# Antibody contacts on a DUF982 domain-containing protein

The site on this DUF982 domain-containing protein from Rhodobacterales mixed chemistries that are hard to satisfy together. A helix presented aromatic, aliphatic and basic side chains side by side, while a nearby loop carried glutamates. The binder, an antibody Fv, had to cover the greasy surfaces without leaving the charges short of partners.

Target sequence: MEIYWGEPMSFVISPEGEVKRFSTIEQAQYWLLRKWPVTDAARQSALGRLEAAMDCLGPVSEARRAFLHAACTAGFVPQEQAELPLAA

Starting Fv: VH: QVQLQQSGGGSVKPGGSLKLSCSASGFSIKDYLMSWVRQTPEKRLEWVASMYNSRLIFYPDTVKGRFTISRDTVKNIVYLQMSSLRSEDTAMYYCVRNNYRLDYWGQGTTVTVSS VL: DVLLTQTPLSLPVSLGEQASISCRSSQSINPESPSGTFEWYLQKPGQSPKLLIYKISNRASGVPDRFSGSGSGTDFTLKISRVEAEDLGIYYCFQDKEYHDTFGGGTKLEIK

A model of the two together, with the target as the first chain:
Amino acid sequence: MEIYWGEPMSFVISPEGEVKRFSTIEQAQYWLLRKWPVTDAARQSALGRLEAAMDCLGPVSEARRAFLHAACTAGFVPQEQAELPLAA
Amino acid sequence: QVQLQQSGGGSVKPGGSLKLSCSASGFSIKDYLMSWVRQTPEKRLEWVASMYNSRLIFYPDTVKGRFTISRDTVKNIVYLQMSSLRSEDTAMYYCVRNNYRLDYWGQGTTVTVSS
Amino acid sequence: DVLLTQTPLSLPVSLGEQASISCRSSQSINPESPSGTFEWYLQKPGQSPKLLIYKISNRASGVPDRFSGSGSGTDFTLKISRVEAEDLGIYYCFQDKEYHDTFGGGTKLEIK
Repeated sequence: MEIYWGEPMSFVISPEGEVKRFSTIEQAQYWLLRKWPVTDAARQSALGRLEAAMDCLGPVSEARRAFLHAACTAGFVPQEQAELPLAA
Repeated sequence: QVQLQQSGGGSVKPGGSLKLSCSASGFSIKDYLMSWVRQTPEKRLEWVASMYNSRLIFYPDTVKGRFTISRDTVKNIVYLQMSSLRSEDTAMYYCVRNNYRLDYWGQGTTVTVSS
Repeated sequence: DVLLTQTPLSLPVSLGEQASISCRSSQSINPESPSGTFEWYLQKPGQSPKLLIYKISNRASGVPDRFSGSGSGTDFTLKISRVEAEDLGIYYCFQDKEYHDTFGGGTKLEIK
């Protein structure tokens, strides 16, 4: 059973403008482990905070913040910074 | 120096069970996605399980409900519990570390399911 | 599920010849995206498989220059410019999409 961490976090992940939405802690963990383009301290911190949130040893808000930071250092662009959120 | 040492294979009749073990050295399994991949007698490779923690566990439909991946992070061992075995489960089973790629493979453990 | 279809299944070659192995995927793979995983593995006789190429065209550590990977969309190719005896074995293409790993059926590279 996946753990939803509030509103999905969306990022532009490629030069062509591909968007990835992260709705659960497990989705974020999988990408940090298998799909992450960098191996930096922000990635390791995000993995730690996500694990703590899964184990109910830390707040989901810290996991979200750490993941946002890791995504930014990986070169992903938060979608909410791009433009108005218009549904199709 | 990374090593994956496997054990626990053998022969079993259809419907039987086996538990495979994979002892890791040179790294901590809690930090990696660990996988099991099997090679059939026809030399086809099939992924059968992956695990990072108790919530990040994946199986293909072919083994879901019959196979269970687990681990002991104190002993640094990954397990594959296989139940309701069928003749098509006959294969060489590899324990594999996933670090963006399948970068280290164990030596393989043979499982034979026959009557 | 992404289906990978390799051709040929068996590839007999003479030493020093060029070899070319094809892999076609049922879904498009974008090499510029972190989501676009595509790899080649070699299993030499009596050994476990080993990583050869990652992200379509990048050679793994210790892999000689005679190996090259290419492709885009659904069509991918592994080339060996001059086959040596140590290159014999079974080659597999591989992808990972949405947690599900799949391998191609394999291509056995062998001496004529």

All structures and binding outcomes here were predicted from models, and none was measured. H: and L: mark the binder's heavy and light chains, each numbered sequentially, and unprefixed residues belong to the target. Each mutant was built on and compared with the template, the best design up to that point.

## CDR-L3 and the heavy-chain edge

L:Asp96Trp replaced a CDR-L3 residue that hydrogen-bonded to Tyr30 and formed salt bridges with Arg34 and Lys35. The mutant was predicted to stick to the target less well than the template. Tryptophan lay against Arg34 and Lys35 without keeping the polar bonds, and L:Thr37 also lost its hydrogen bond to Lys35. The position probably needed a compact hydrogen-bonding group.

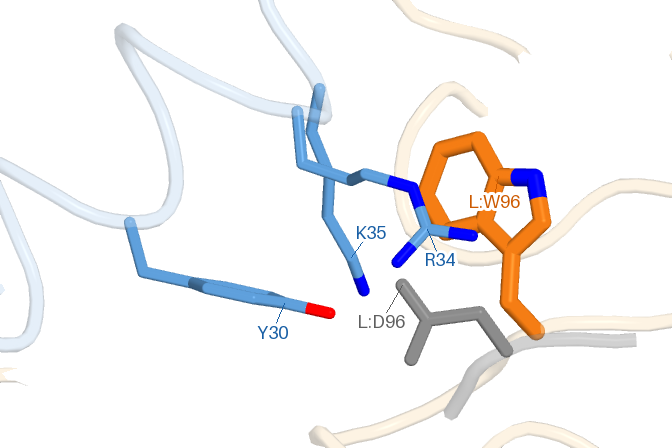
L:Asp96Trp beside Tyr30, Arg34 and Lys35, with the old side chain gray, the new one orange and target residues blue. In every panel, a dashed line is a polar contact in that particular model; the discussion ignores those that don't recur across predictions.

H:Asp31Lys/H:Arg55Thr changed a CDR-H1 residue that grazed Leu33 and a CDR-H2 arginine resting on Ile3, Glu26 and Met54. Computed binding was weaker than the template's. The lysine remained peripheral, threonine reached only Met54, and contacts rearranged around CDR-H3. Losing the arginine's reach may have mattered, though the substitutions were not tested separately.

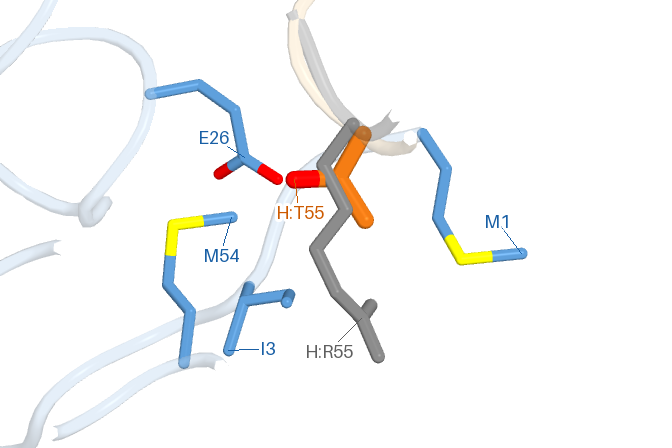
H:Arg55Thr with Met1, Ile3, Glu26 and Met54.

## CDR-L1 and the loops facing the helix

L:Pro34Glu altered a CDR-L1 proline nestled against Ile13 and Phe76. The modelled complex seemed more loosely bound. Glutamate only brushed Lys20 and Lys35, and the binder shifted, loosening the hold of CDR-H2 on Gln29 and Glu26. A carboxylate was presumably a poor match for the proline's hydrophobic niche.

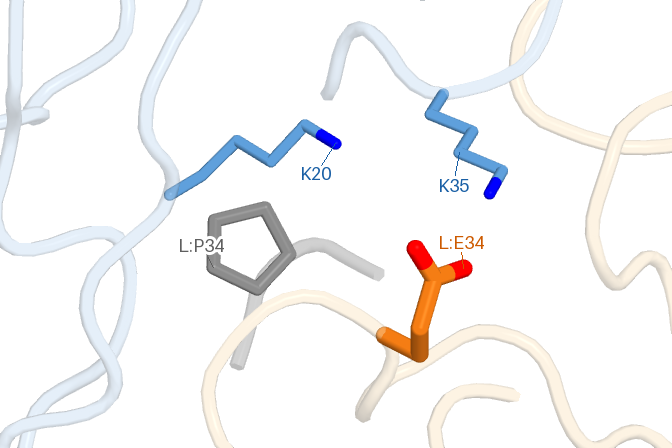
L:Pro34Glu near Lys20 and Lys35, with the old binder laid onto the new pose.

Next door, L:Ser35Tyr replaced a serine that hydrogen-bonded to Glu18 and touched Trp31. With tyrosine installed, the Fv was expected to be an inferior binder. The ring found no lasting contact, and CDR-H2 lost contacts with Glu26, Gln29 and Tyr30. It was likely too large to put its hydroxyl where the serine's had been.

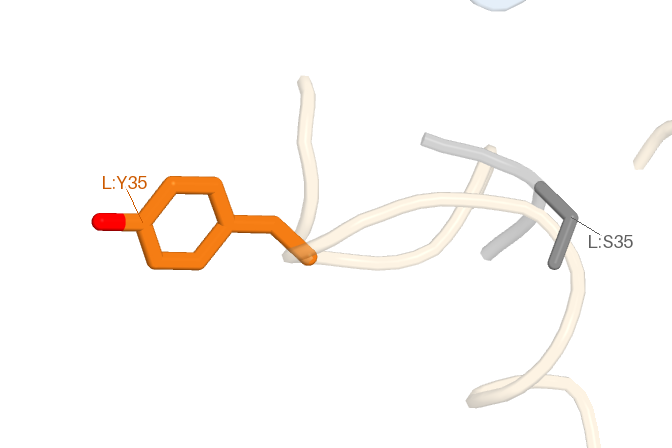
L:Ser35Tyr, with no target residue close enough to be drawn.

H:Tyr52Pro/L:Asp101Leu changed a CDR-H2 ring lying on Gln29 and Leu33 and a CDR-L3 aspartate at the fringe of Tyr30. The mutant was predicted to hold the target far less well, and it could not be placed reliably. Proline may have distorted CDR-H2, or leucine may have removed a useful charge.

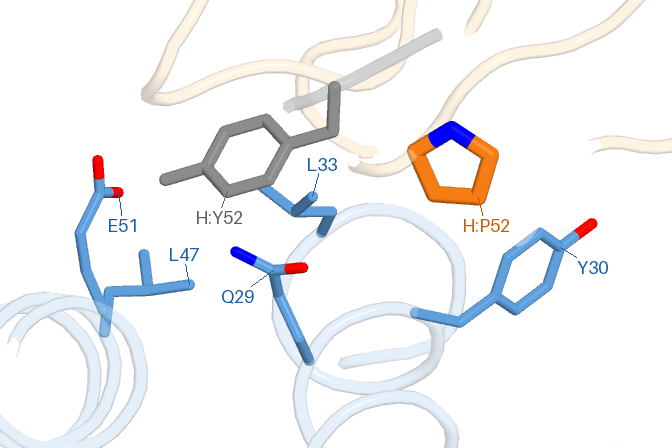
H:Tyr52Pro with Gln29, Tyr30, Leu33, Leu47 and Glu51.

H:Leu33Ile/L:Glu32Asn involved marginal contacts, the leucine with Tyr30 and the glutamate with Ser14, Pro15 and Glu16. Binding was computed to be stronger, and this mutant became the template. Isoleucine settled onto Tyr30 and Leu33, while asparagine lay against Pro15 and hydrogen-bonded to Glu16. Closer packing and the removal of a negative charge beside Glu16 were both plausible contributors.

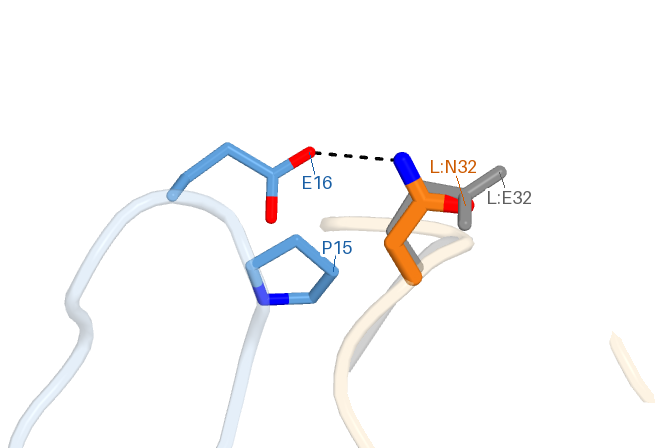
L:Glu32Asn beside Pro15 and Glu16.

L:Ser33Lys/L:Glu98Tyr replaced a CDR-L1 serine hydrogen-bonded to Glu18 and a CDR-L3 glutamate paired with Lys20. The predicted complex seemed far looser, with no dependable binding geometry. Although lysine complements Glu18 in charge, it may have been too long for the space. Its effect could not be separated from the tyrosine's.

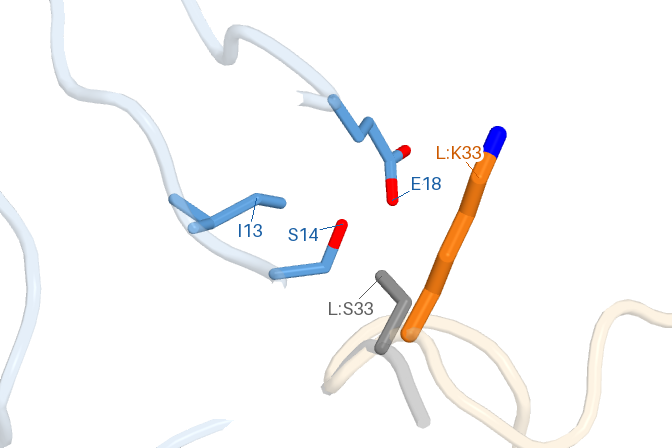
L:Ser33Lys with Ile13, Ser14 and Glu18.

H:Asp31Met/L:Ser33Tyr changed the same serine, along with the aspartate that skimmed Leu33. The result was expected to be a far inferior binder, and its position on the target was again uncertain. Crowding near Glu18 was a possible cause shared with the previous mutant, though each carried a second substitution.

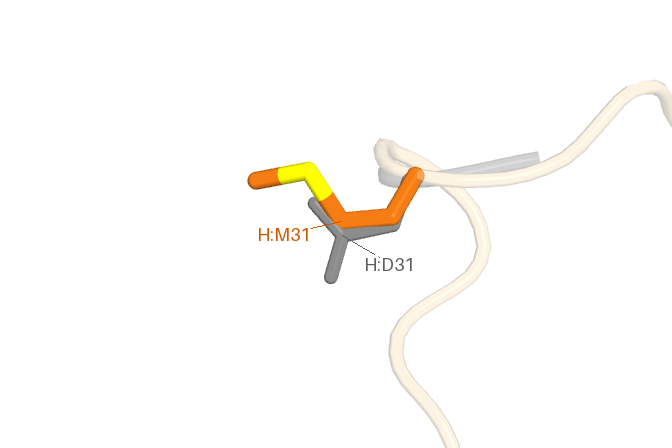
H:Asp31Met laid onto the earlier design's pose, with no target residue close enough to be drawn.

L:Pro34Leu returned to the proline, which in this template touched Ile13, Trp31 and Phe76. The mutant was predicted to stick far less well. Leucine retained only Phe76, and the salt bridge from L:Glu98 to Lys20 disappeared. Hydrophobicity alone was apparently insufficient, suggesting that proline's compact ring or its restraint of the backbone mattered.

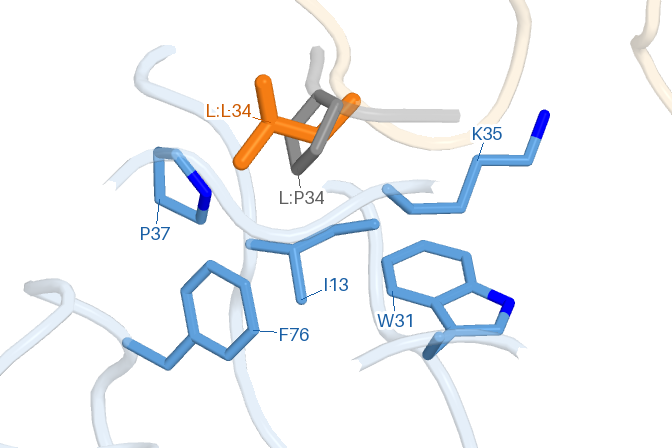
L:Pro34Leu among Ile13, Trp31, Lys35, Pro37 and Phe76.

H:Phe58Lys/L:Ser33Asp replaced a CDR-H2 ring resting on Tyr30 and the serine bonded to Glu18. Computed binding was far weaker. Lysine made no lasting contact, aspartate paired with Lys35 instead of Glu18, and H:Arg55 lost its salt bridge to Glu26. The new ion pair apparently could not offset the lost aromatic packing and polar bonds.

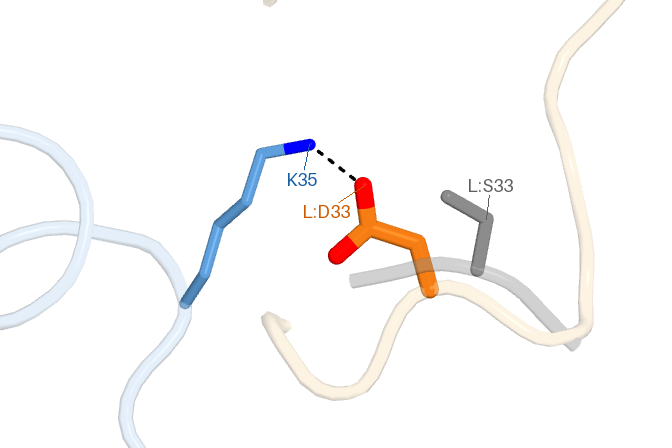
L:Ser33Asp beside Lys35, with the old binder laid onto the new pose.

## CDR-H3 and its surroundings

H:Asn98Gly removed a CDR-H3 side chain that leaned on Arg34. The modelled complex seemed about as tightly bound, and the template was kept. Glycine hardly reached Arg34, but H:Ile33 now touched it and H:Asn99 formed a backbone hydrogen bond with it. These gains may have balanced the losses, which included light-chain bonds to Lys35 and Lys20.

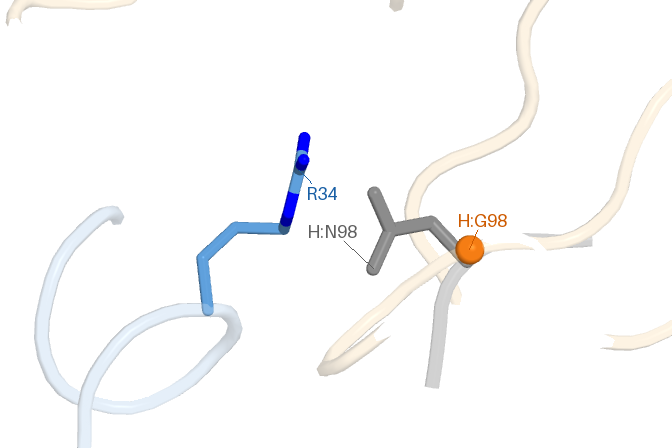
H:Asn98Gly beside Arg34.

H:Tyr52Arg/L:Ser35Gly changed the tyrosine on Gln29 and Leu33 and the serine contacting Glu18, Trp31 and Lys35. With both installed, the Fv was expected to be a far poorer binder. Arginine kept the tyrosine's partners and added a salt bridge to Glu51, but glycine lost Glu18 and only grazed Trp31 and Lys35. A weakened CDR-L1 anchor was a plausible cause, although the arginine could also have contributed.

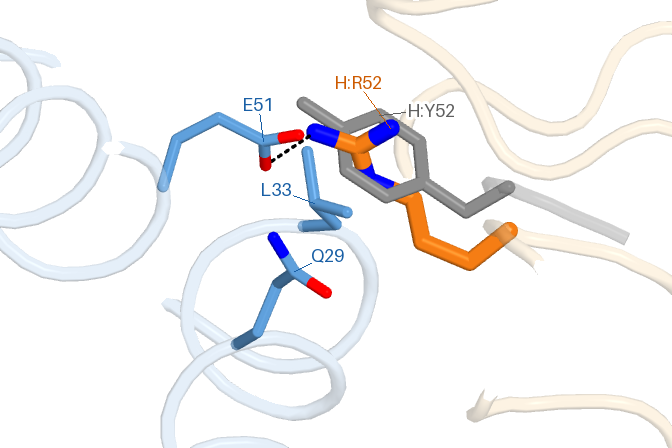
H:Tyr52Arg with Gln29, Leu33 and Glu51.

H:Ile33Leu/L:Glu98Ala reverted the isoleucine on Tyr30 and Leu33 and shortened the glutamate paired with Lys20. This mutant was predicted to stick less well. Leucine scarcely met Tyr30, and alanine had no stable partner. Either loss could have contributed, although the Lys20 bridge had vanished in H:Asn98Gly without a net penalty.

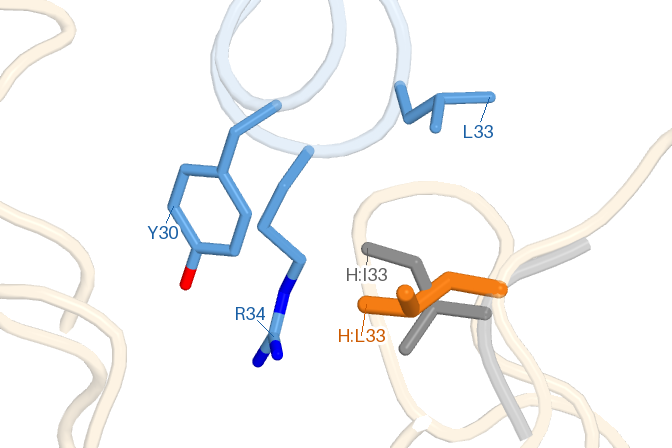
H:Ile33Leu with Tyr30, Leu33 and Arg34.

H:Tyr100Leu replaced a CDR-H3 tyrosine that spanned Leu33, Arg34, Trp36 and Thr39 and hydrogen-bonded to Arg43. Binding was computed to be stronger, and the mutant became the template. Leucine kept the packing on Arg34 and Trp36, and its backbone hydrogen-bonded to that of Leu33. The smaller side chain may have let the loop sit more snugly, outweighing the lost Arg43 bond and lost light-chain bonds to Lys35 and Lys20.

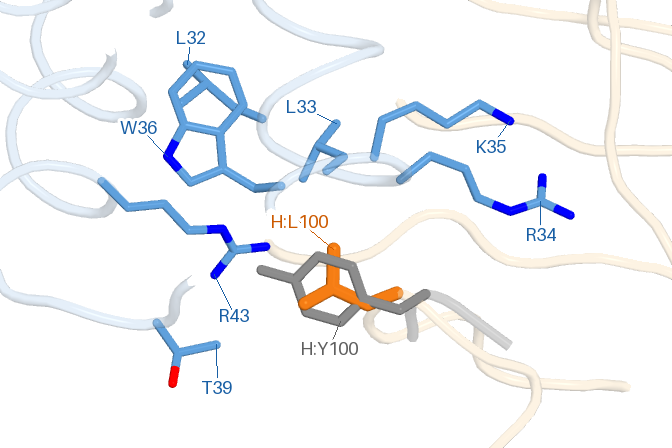
H:Tyr100Leu with Leu33, Arg34, Trp36, Thr39 and Arg43.

## Around Gln29, Arg34 and the acidic loop

H:Asn53Met/L:Pro34Ile changed a CDR-H2 asparagine hydrogen-bonded to Gln29 and the proline on Ile13, Trp31 and Phe76. The predicted complex seemed far looser and had no trustworthy pose. This fitted the earlier proline substitutions, but methionine's inability to replace the amide's hydrogen bond offered another explanation.

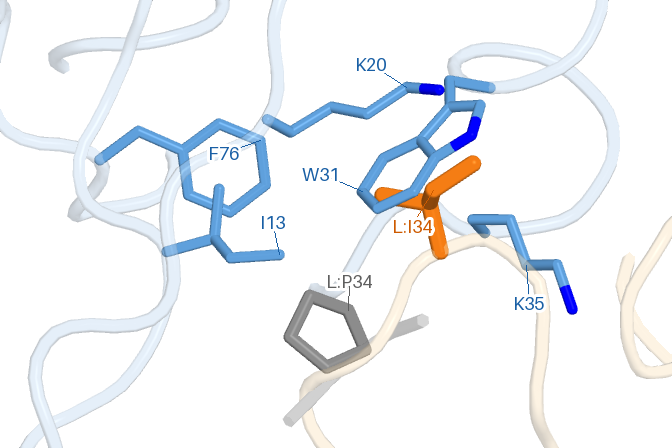
L:Pro34Ile laid onto the earlier design's pose, with Ile13, Trp31, Lys35 and Phe76.

L:Phe94Ala/L:Asp96Asn altered a CDR-L3 ring at the edge of Arg34 and the aspartate engaging Tyr30, Arg34 and Lys35. The Fv was expected to be a superior binder and became the template. Alanine made no lasting contact, while asparagine hydrogen-bonded to Tyr30 and Lys35 and still lay against Arg34. The negative charge thus appeared dispensable if size and hydrogen bonding were preserved. The contacts did not explain the gain or assign it to either substitution.

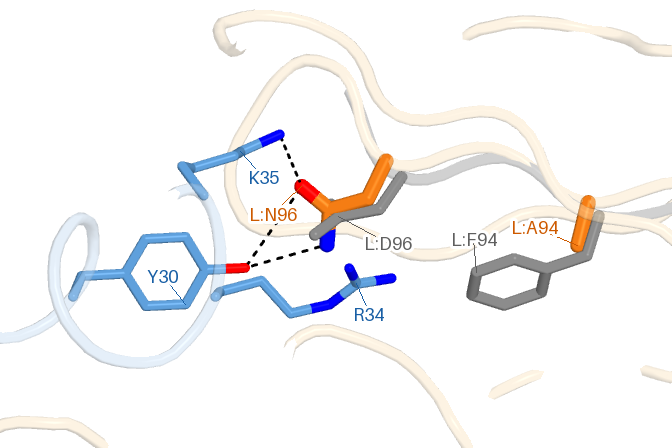
L:Phe94Ala/L:Asp96Asn with Tyr30, Arg34 and Lys35.

H:Asn53Met/L:Asp101Trp replaced the asparagine bonded to Gln29 and an aspartate that now formed a salt bridge with Arg34. The mutant was predicted to stick far less well, and no reliable placement emerged. Each substitution exchanged a polar partner for a larger hydrophobic group, so either could have been responsible.

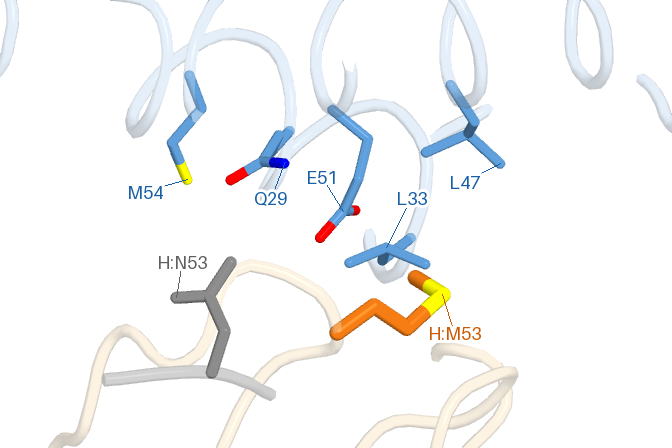
H:Asn53Met laid onto the earlier design's pose, with Gln29, Leu33, Leu47, Glu51 and Met54.

H:Ile33Leu/L:Asn32Lys changed the isoleucine on Tyr30 and Leu33 and the asparagine contacting Pro15 and Glu16. Computed binding was about as strong as before, and the template stayed. Leucine rested on Tyr30 and Arg34, lysine kept Pro15 without bonding to Glu16, and H:Leu100 gained contact with Arg43. Neither replaced residue seemed indispensable, which suggested that their earlier benefit may have come partly from removing L:Glu32.

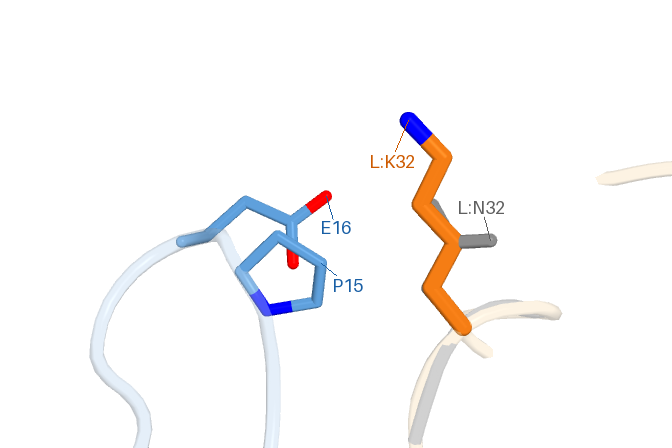
L:Asn32Lys beside Pro15 and Glu16.

## What the target wants from a binder

The best design carried H:Leu33Ile/H:Tyr100Leu/L:Glu32Asn/L:Phe94Ala/L:Asp96Asn. It was predicted to bind far better than the starting Fv, with a confidently modelled interface.

Final Fv: VH: QVQLQQSGGGSVKPGGSLKLSCSASGFSIKDYIMSWVRQTPEKRLEWVASMYNSRLIFYPDTVKGRFTISRDTVKNIVYLQMSSLRSEDTAMYYCVRNNLRLDYWGQGTTVTVSS VL: DVLLTQTPLSLPVSLGEQASISCRSSQSINPNSPSGTFEWYLQKPGQSPKLLIYKISNRASGVPDRFSGSGSGTDFTLKISRVEAEDLGIYYCAQNKEYHDTFGGGTKLEIK

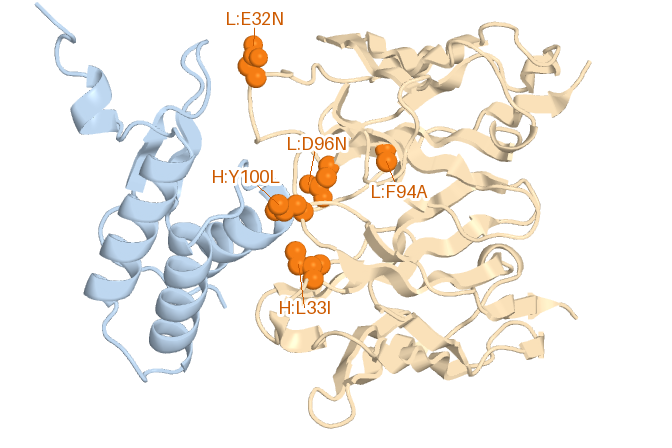
The final complex, with the target pale blue, the binder pale orange and side chains that differ from the start as orange spheres.

Along the helix, the predictions favored hydrophobic cover for Tyr30 and Leu33, supplied by H:Ile33, H:Tyr52, H:Leu56 and H:Phe58. H:Asn53 gave Gln29 an amide partner, and the long, basic H:Arg55 reached Glu26. Against Arg34 and Trp36, leucine was preferred to tyrosine at H:100. Arg34 paired with L:Glu39 and L:Asp101, while a small hydrogen-bonding residue at L:96 served Tyr30 and Lys35, with asparagine favored in combination with L:Ala94.

In CDR-L1, the predictions favored small hydroxyls at L:Ser33 and L:Ser35 for Glu18, flanking L:Pro34 on Ile13, Trp31 and Phe76. A non-acidic residue at L:32 appeared to suit Glu16.

The clearest changes to avoid were replacement of L:Pro34 and bulky aromatics at L:35 or L:96. Substitutions at L:Ser33, L:Asp101 and the CDR-H2 contacts also fared poorly, though they were tested only in pairs. In these models, a new salt bridge did not compensate for giving up closely fitted packing and hydrogen bonds.